# Reading an interface: a minibinder against a bacterial DUF6883 protein

The target is a bacterial DUF6883 domain-containing protein, possibly a single domain of it, and the binder is a helical minibinder of 63 residues. All structures and outcomes here are computer predictions, not laboratory measurements.

Target sequence: MTIPGAERAVIDVAKVRDYVLSPDHRVGSAKAKFFAQLGFEQQDWAIPRDEMKRFVMAEARLGEATRCGQKYVVAGPRHGPSGRSAPVIVVWIILNGEDVPRFVTAYPGAKL

Starting design: SLEEELEILKKLVENGQPKEALKQAEKIARMMSREAKSPEEFAALSEEWREVSEAYDEVEAMQ

This is the structural model for those sequences.
Amino acid sequence: MTIPGAERAVIDVAKVRDYVLSPDHRVGSAKAKFFAQLGFEQQDWAIPRDEMKRFVMAEARLGEATRCGQKYVVAGPRHGPSGRSAPVIVVWIILNGEDVPRFVTAYPGAKL
Amino acid sequence: SLEEELEILKKLVENGQPKEALKQAEKIARMMSREAKSPEEFAALSEEWREVSEAYDEVEAMQ
Repeated sequence: MTIPGAERAVIDVAKVRDYVLSPDHRVGSAKAKFFAQLGFEQQDWAIPRDEMKRFVMAEARLGEATRCGQKYVVAGPRHGPSGRSAPVIVVWIILNGEDVPRFVTAYPGAKL
Repeated sequence: SLEEELEILKKLVENGQPKEALKQAEKIARMMSREAKSPEEFAALSEEWREVSEAYDEVEAMQ
């Protein structure tokens, strides 16, 4: 299935630049090390942000239904600027009362 | 162990202790960062990544 409204997906810059790509974030820095191995650097945060905007339109799996909204999971190999690739899971949510997916998080993983 | 630390994190979230859960999530992220040196090693921890990520998202929702 594709995520409803995927072409209008919203990505909060702070979640990309200041969390998953931030080497100084208390929780996200481990993810930043992984993405850096693929060549995704914090100063170039717009590159993976724009890639995720395309990736959100790929085949998705239904995730957890939460009190705040419905999650969706997109998984697949991501090819970084370094020429390396790795399996990545990206989680999206459509909040109750809205009709577009919002970026929640990304992490290394092969599970679909 | 990483498994034990993840169980502690899960309980902190369930108990509604967001500040403690955030500190625990930071500890676990550091442990995972030390263990994995390659994209393949990071991907081998995918279940642990899912658990930490879900806990962090829940903690943010509490605040």

The binder meets the target with its second and third helices. On helix 2, Glu26, Ala29 and Ser33 lie against the target's Arg26, Val27 and Ala30, respectively. In the following loop, the backbone of binder Lys37 hydrogen-bonds to target Gln37.

Helix 3 covers more ground. Near its start, Pro39 and Phe42 rest on the target helix carrying Phe34 and Gln37, while Ala43 touches target Pro87 and Ser46 touches target Gly109. In the middle, Trp49, Arg50 and Ser53 gather around target Tyr107, with Ser53 also hydrogen-bonding to target Lys31. Farther along, Tyr56 nestles against the target's Tyr19, His25 and Val27, and Asp57 forms a salt bridge with target Lys71.

Each trial makes substitutions in the working design, meaning the best binder so far, and is judged against it.

## Trial 1: Ala29→Trp and Ser53→Tyr

This pair is predicted to be very harmful, and the starting design stays. The variant has no reliable binding pose, so we can reason only from the old contacts. Ala29 on helix 2 sits against target Val27, and Ser53 on helix 3 fits beside target Tyr107 while bonding to Lys31. Large rings at these close approaches may hold the proteins apart, though either substitution could be responsible.

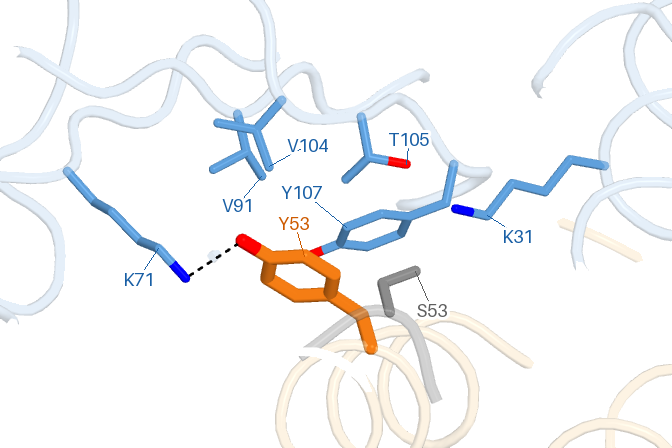
Ser53→Tyr near target Lys31, Thr105 and Tyr107, with the old side chain in gray, the new one in orange and target residues in blue. The close-ups each come from a single predicted structure, whose polar contacts are dashed; only those that persist from model to model count as bonds in the text.

## Trial 2: Phe42→Tyr

Tyrosine here is predicted to be helpful and enters the working design. The ring, early in helix 3, keeps phenylalanine's contacts with the target's Phe34, Gln37 and Pro108. It leaves target Lys33, which binder Ser33 now touches. A ring with a polar tip plausibly suits a site that is partly greasy and partly polar, but no hydrogen bond from the new hydroxyl appears to explain the gain.

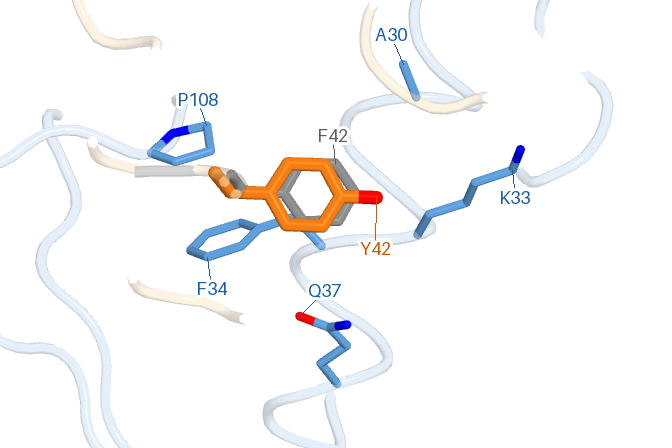
Phe42→Tyr among target Lys33, Phe34, Gln37 and Pro108.

## Trial 3: Ser33→Gly and Trp49→Phe

Together these are predicted to be helpful, and both are kept. On helix 2, Gly33 gives up serine's packing against the target's Ala30 and Lys33 but retains the backbone hydrogen bond to that lysine. On helix 3, Phe49 reaches the same target residues as tryptophan: Ala30, Lys31, Tyr107 and Pro108.

Elsewhere, binder Ala25 meets target Val27, Tyr42 reaches target Lys33, and Ser46 bonds to the backbone of target Pro108, while Ala43 leaves target Pro87. Smaller residues may let the helices settle more snugly, although the credit cannot be divided between them.

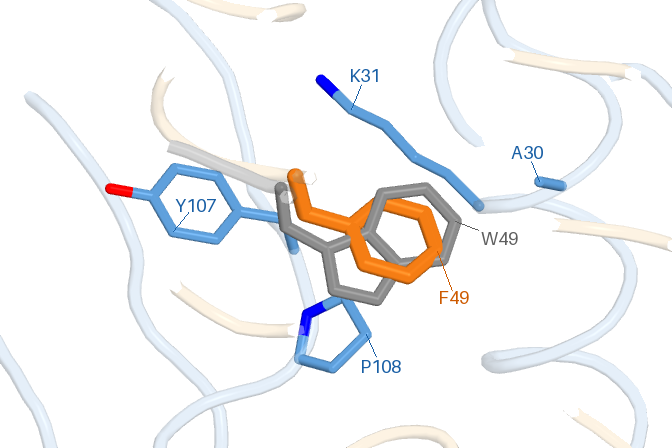
Trp49→Phe among target Ala30, Lys31, Tyr107 and Pro108.

## Trial 4: Leu22→Tyr and Ser46→Asn

The prediction for these two is strongly harmful, and neither is kept. No dependable pose emerges. In the working design, Leu22 on helix 2 leans on target Arg26, and Ser46 on helix 3 bonds to the backbone of target Pro108 and Ala110. Asparagine can also form hydrogen bonds, but it may be too long for so close a fit. The bulkier Tyr22 could equally be at fault.

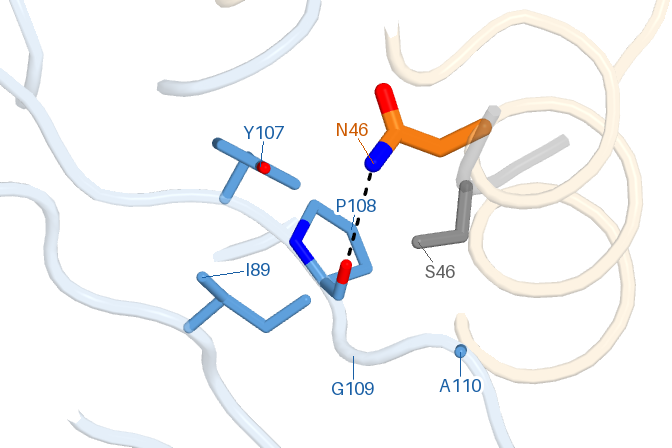
Ser46→Asn beside target Pro108, Gly109 and Ala110.

## Trial 5: Tyr42→Glu and Arg50→His

These helix 3 substitutions are predicted to be very harmful and are dropped. The model cannot place the variant with confidence. Glutamate puts a charge where a ring covered target Phe34 and Pro108, and histidine shortens the side chain that lay against target Tyr107. Either loss of packing could account for the result.

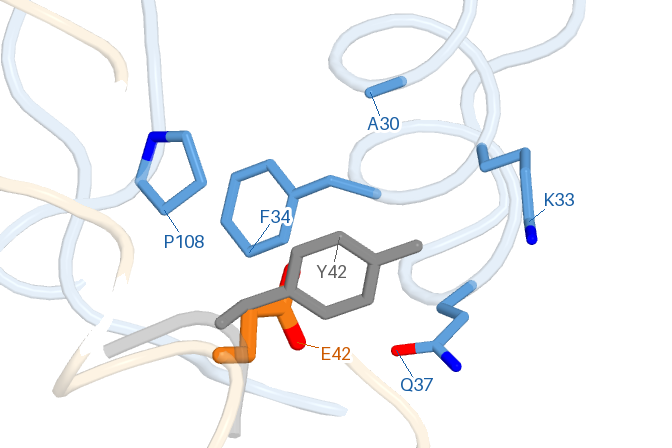
Tyr42→Glu, overlaid on the earlier design's pose, near target Lys33, Phe34, Gln37 and Pro108.

## Trial 6: Tyr42→His

Histidine is predicted to be severely harmful in this design, so tyrosine stays. His42 still touches target Phe34 and Pro108 and now hydrogen-bonds to Gln37, but it no longer reaches target Lys33. One helical turn away, binder Ser46 loses its bonds to the backbone of target Pro108 and Ala110. The cost may therefore come from a shift in this stretch of helix 3, which the new hydrogen bond does not repay.

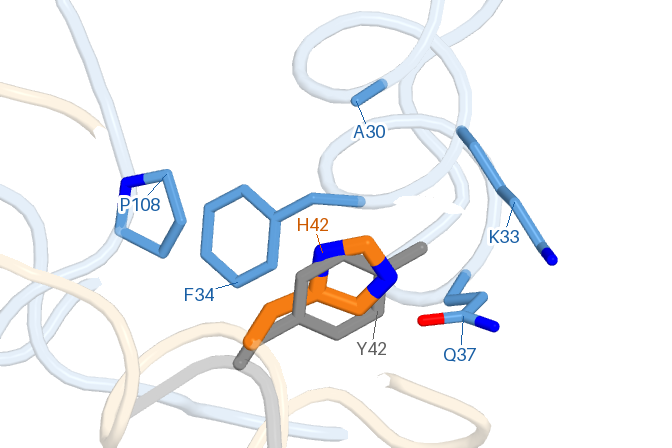
Tyr42→His among target Lys33, Phe34, Gln37 and Pro108.

## Trial 7: Arg50→Val

On its own, this substitution is predicted to be very harmful, and Arg50 remains. The variant lacks a trustworthy pose. Arginine's long chain and flat, charged tip suit an aromatic neighbor such as target Tyr107. Valine probably cannot reach as far, and its branching near the backbone is less comfortable in a helix.

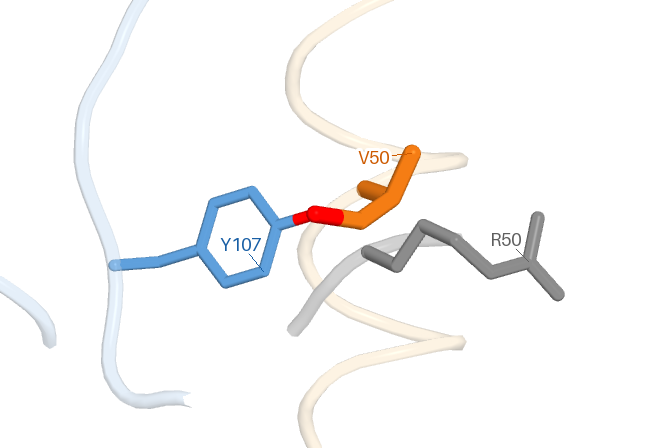
Arg50→Val beside target Tyr107.

## Trial 8: Leu22→Trp and Ala25→Gly

A large harmful effect is predicted, so the working design is unchanged. Again the binder finds no convincing placement. Leu22 and Ala25 hold helix 2 against the target loop at Arg26 and Val27. Tryptophan may crowd that loop, while glycine removes the methyl group touching Val27 and may loosen the helix. The two effects cannot be separated here.

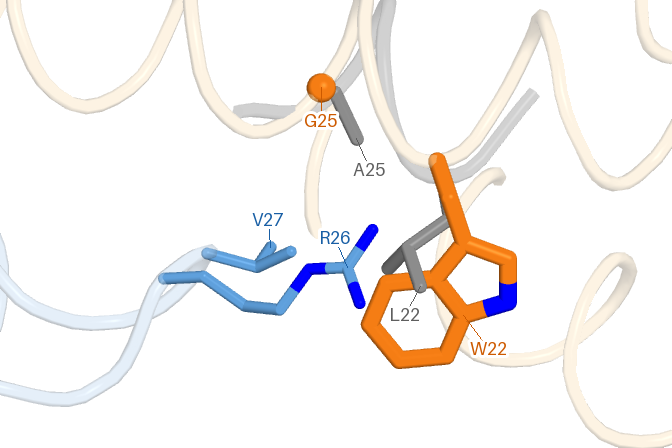
Leu22→Trp and Ala25→Gly facing target Arg26 and Val27.

## Trial 9: Ala43→Val and Ala61→Ser

The pair is predicted to be helpful, and both join the working design. Near the start of helix 3, Ala43 touched target Lys111, whereas Val43 rests on Pro87, a natural partner for a small hydrophobic side chain. At the far end, Ala61 only grazed target Arg67, and Ser61 hydrogen-bonds to it.

Binder Ser46 loses touch with target Gly109 and Ala110 but keeps its bond to Pro108. Better contacts at the two ends of the helix seem to outweigh that loss, though neither substitution is tested alone.

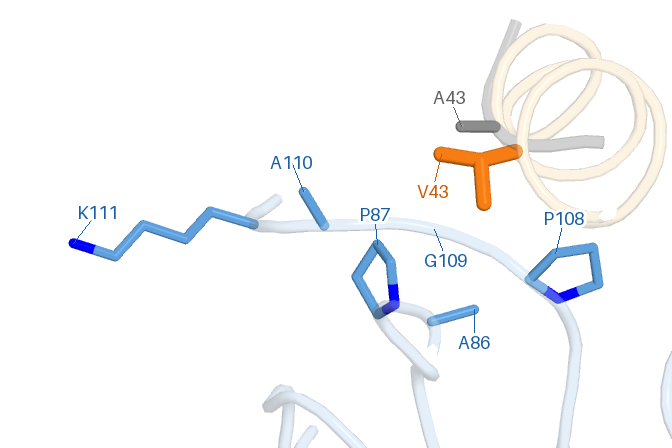
Ala43→Val near target Pro87, Pro108 and Lys111.

## Trial 10: Pro39→Ile and Val43→Gln

This combination is predicted to be harmless but no improvement, and it is not adopted. At the head of helix 3, Ile39 trades proline's contacts with target Gln37 and Leu38 for one with Ala86. Gln43 keeps target Pro87 and extends to Lys111. Binder Ser46 recovers target Gly109 and Ala110, while Tyr42 loses target Gln37. The gains and losses appear to cancel.

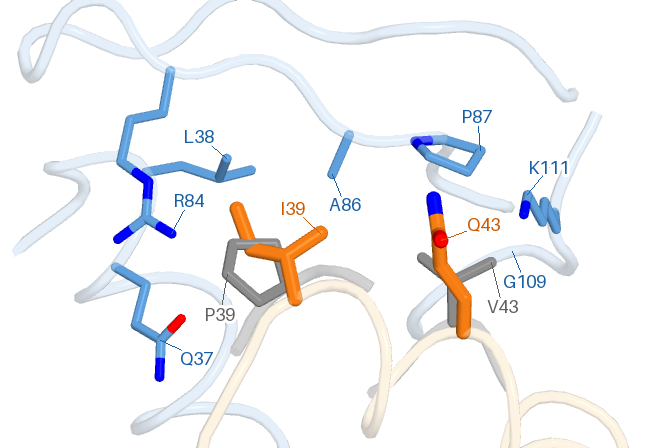
Pro39→Ile and Val43→Gln near target Gln37, Leu38, Ala86, Pro87 and Lys111.

## Trial 11: Tyr42→His and Val43→Gln

Made together, these are predicted to be highly harmful, and both are discarded. There is no credible pose to inspect. Adjacent residues that covered the target's Phe34, Pro108 and Pro87 become more polar at once, which may leave that hydrophobic patch poorly matched. Gln43 was tolerated beside Tyr42 in trial 10, so glutamine is not ruled out in itself.

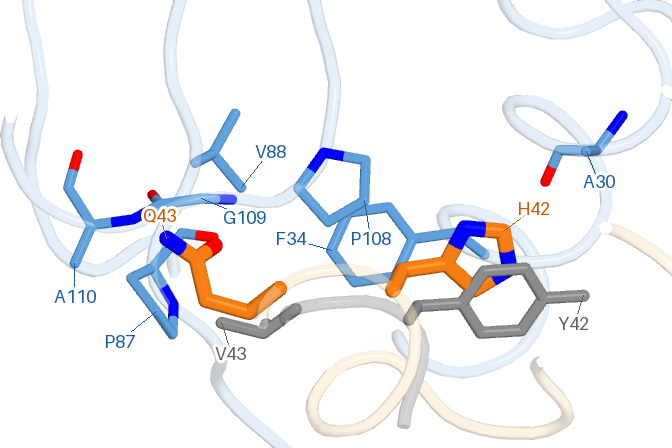
Tyr42→His and Val43→Gln, overlaid on the earlier design's pose, near target Phe34, Pro87 and Pro108.

## Trial 12: Tyr42→His

This time histidine is predicted to be harmless, although without a gain tyrosine stays. His42 holds on to the target's Lys33, Phe34 and Pro108 and hydrogen-bonds to Gln37. The backbones of binder Gly33 and Ala36 form bonds to target Lys33, and binder Pro39 picks up target Phe34.

The design now carries Val43 and Ser61, which were absent in trial 6. Their contacts may steady helix 3 enough to tolerate a smaller ring, which would also fit trial 11, where Val43 was replaced. A substitution's effect depends on the sequence around it.

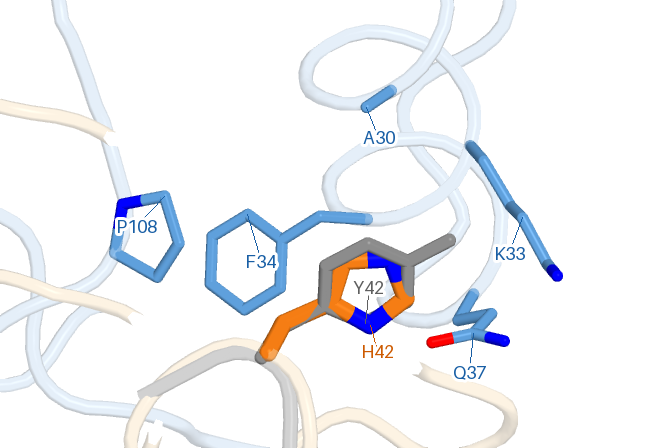
Tyr42→His with target Lys33, Phe34, Gln37 and Pro108.

## Trial 13: Val43→Gln and Ser53→Asp

These two are predicted to be very harmful and are set aside. Locally they look attractive. Gln43 touches target Pro87 and Gly109, and Asp53 turns serine's hydrogen bond with target Lys31 into a salt bridge while bonding to Tyr19 and Thr105.

However, position 53 leaves target Tyr107. Binder Asp57 also loses target Lys71, Ser61 loses target Arg67, and Leu22 loses target Arg26. The aspartate may gain its partners by pulling the binder out of position, though Gln43 could share the blame.

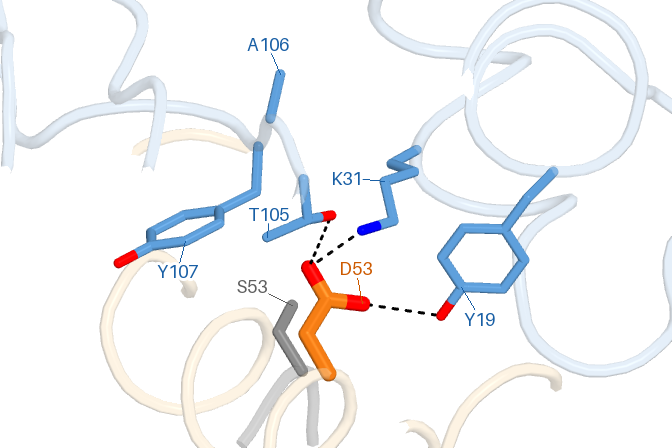
Ser53→Asp among target Tyr19, Lys31, Thr105 and Tyr107.

## Trial 14: Pro39→Ile

Isoleucine alone is predicted to be neutral, and proline is retained. Ile39 gives up target Leu38, stays against Gln37 and reaches Arg84 and Ala86. It also makes a backbone hydrogen bond to Gln37, perhaps using the amide hydrogen that proline lacks. These additions may only offset the loss of a residue well suited to starting a helix.

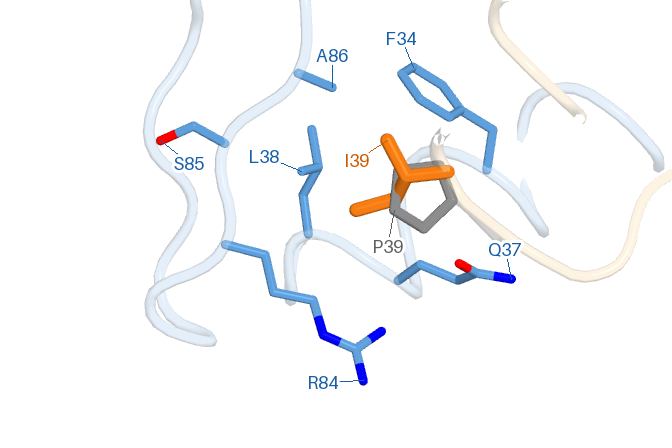
Pro39→Ile near target Gln37, Leu38, Arg84 and Ala86.

## Trial 15: Leu22→Met and Val43→Ile

The pair is predicted to be harmful, though less drastically than the earlier setbacks, and is not kept. Ile43 adds target Phe34 and Pro108 to valine's contact with Pro87. On helix 2, Met22 leaves target Arg26 and merely brushes Val27. Losing that support is a plausible cause, but isoleucine might also crowd its site.

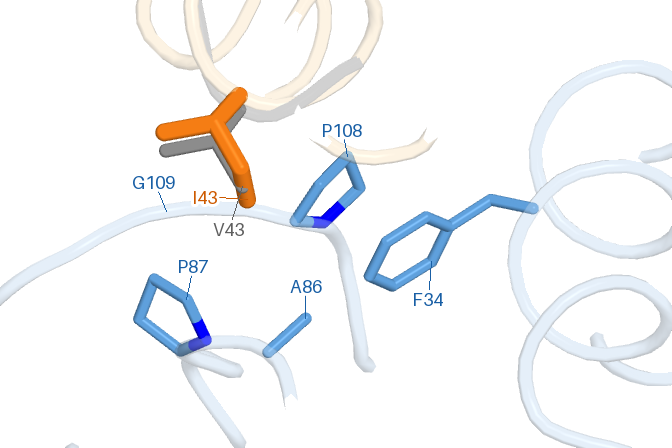
Val43→Ile among target Phe34, Pro87 and Pro108.

## Trial 16: Ser38→Thr

The prediction is harmless, with no real change, so serine stays. Position 38 lies in the binder loop before helix 3, and both side chains only skim target Gln37. The added methyl group apparently finds little to do at this edge of the interface.

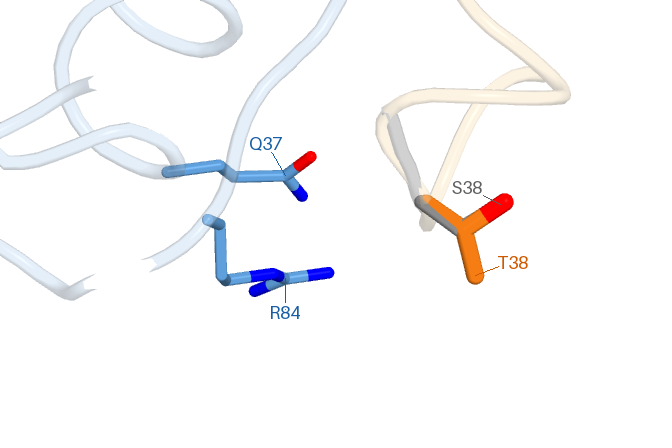
Ser38→Thr near target Gln37 and Arg84.

## Trial 17: Val43→Tyr and Glu54→Arg

This helix 3 pair is predicted to be strongly harmful, and neither is adopted. Arg54 replaces an unfavorable approach between like charges with a salt bridge to target Glu64, and Tyr43 touches target Gly109 as well as Pro87. Yet binder Ser46 loses its bond to target Pro108, and Leu22 comes away from target Arg26. The large ring may wedge the helix outward, but the charge reversal is not tested alone, so its value is unknown.

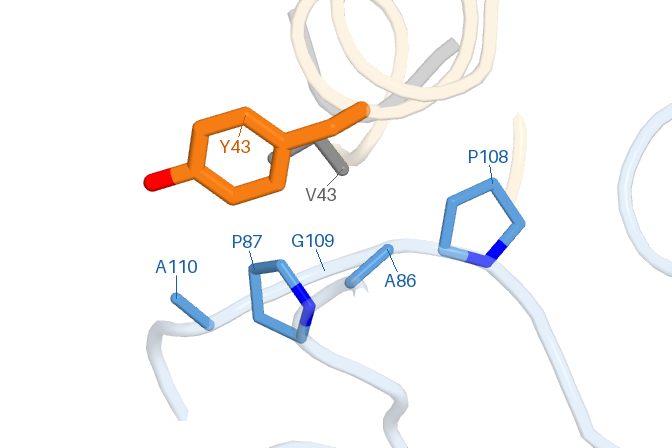
Val43→Tyr near target Pro87, Pro108 and Gly109.

## The final design

The best design is the one from trial 9, carrying Ser33→Gly, Phe42→Tyr, Ala43→Val, Trp49→Phe and Ala61→Ser. It is predicted to bind far better than the starting design, and its interface is modelled with confidence.

Final sequence: SLEEELEILKKLVENGQPKEALKQAEKIARMMGREAKSPEEYVALSEEFREVSEAYDEVESMQ

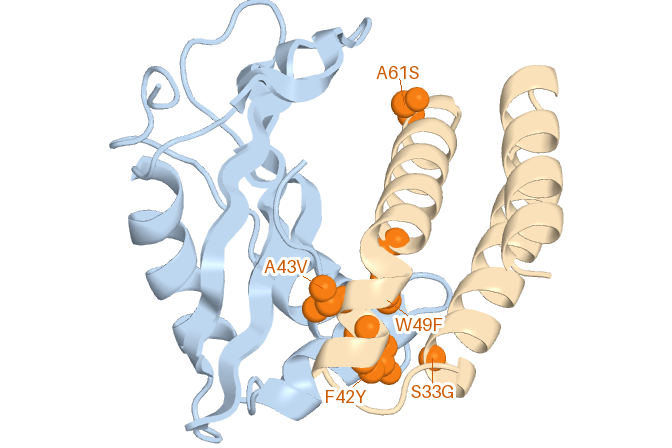
The whole final complex, with the target in pale blue, the binder in pale orange and side chains that differ from the start as orange spheres.

## What this target wants from a binder

The predictions favor a long helix that lays aromatic rings on the target's hydrophobic surface. Tyrosine at binder position 42 covers target Phe34 and Pro108, with histidine tolerated only in some sequences. Phe49 fits between target Ala30, Lys31, Tyr107 and Pro108, and the long Arg50 side chain is favored against Tyr107. Compact, hydrophobic Val43 suits target Pro87.

Polar contacts line the same helix: binder Ser46 to the backbone of target Pro108, Ser53 to Lys31, Asp57 to Lys71 and Ser61 to Arg67. Binder Tyr56 packs and hydrogen-bonds at target His25, although neither it nor Asp57 is varied here. On helix 2, the favored design keeps Leu22 against target Arg26, small alanines at 25 and 29 against Val27, and glycine at 33. Binder positions 38 and 39 accept the alternatives tried.

The predictions argue against shortening Arg50 to valine. More tentatively, since the evidence comes from paired substitutions, they disfavor large rings at binder positions 22, 29, 43 and 53, a charge at 42, and replacing the serines at 46 and 53. Above all, they favor keeping both helices seated, since a new hydrogen bond or salt bridge can come with a worse prediction when contacts elsewhere are lost.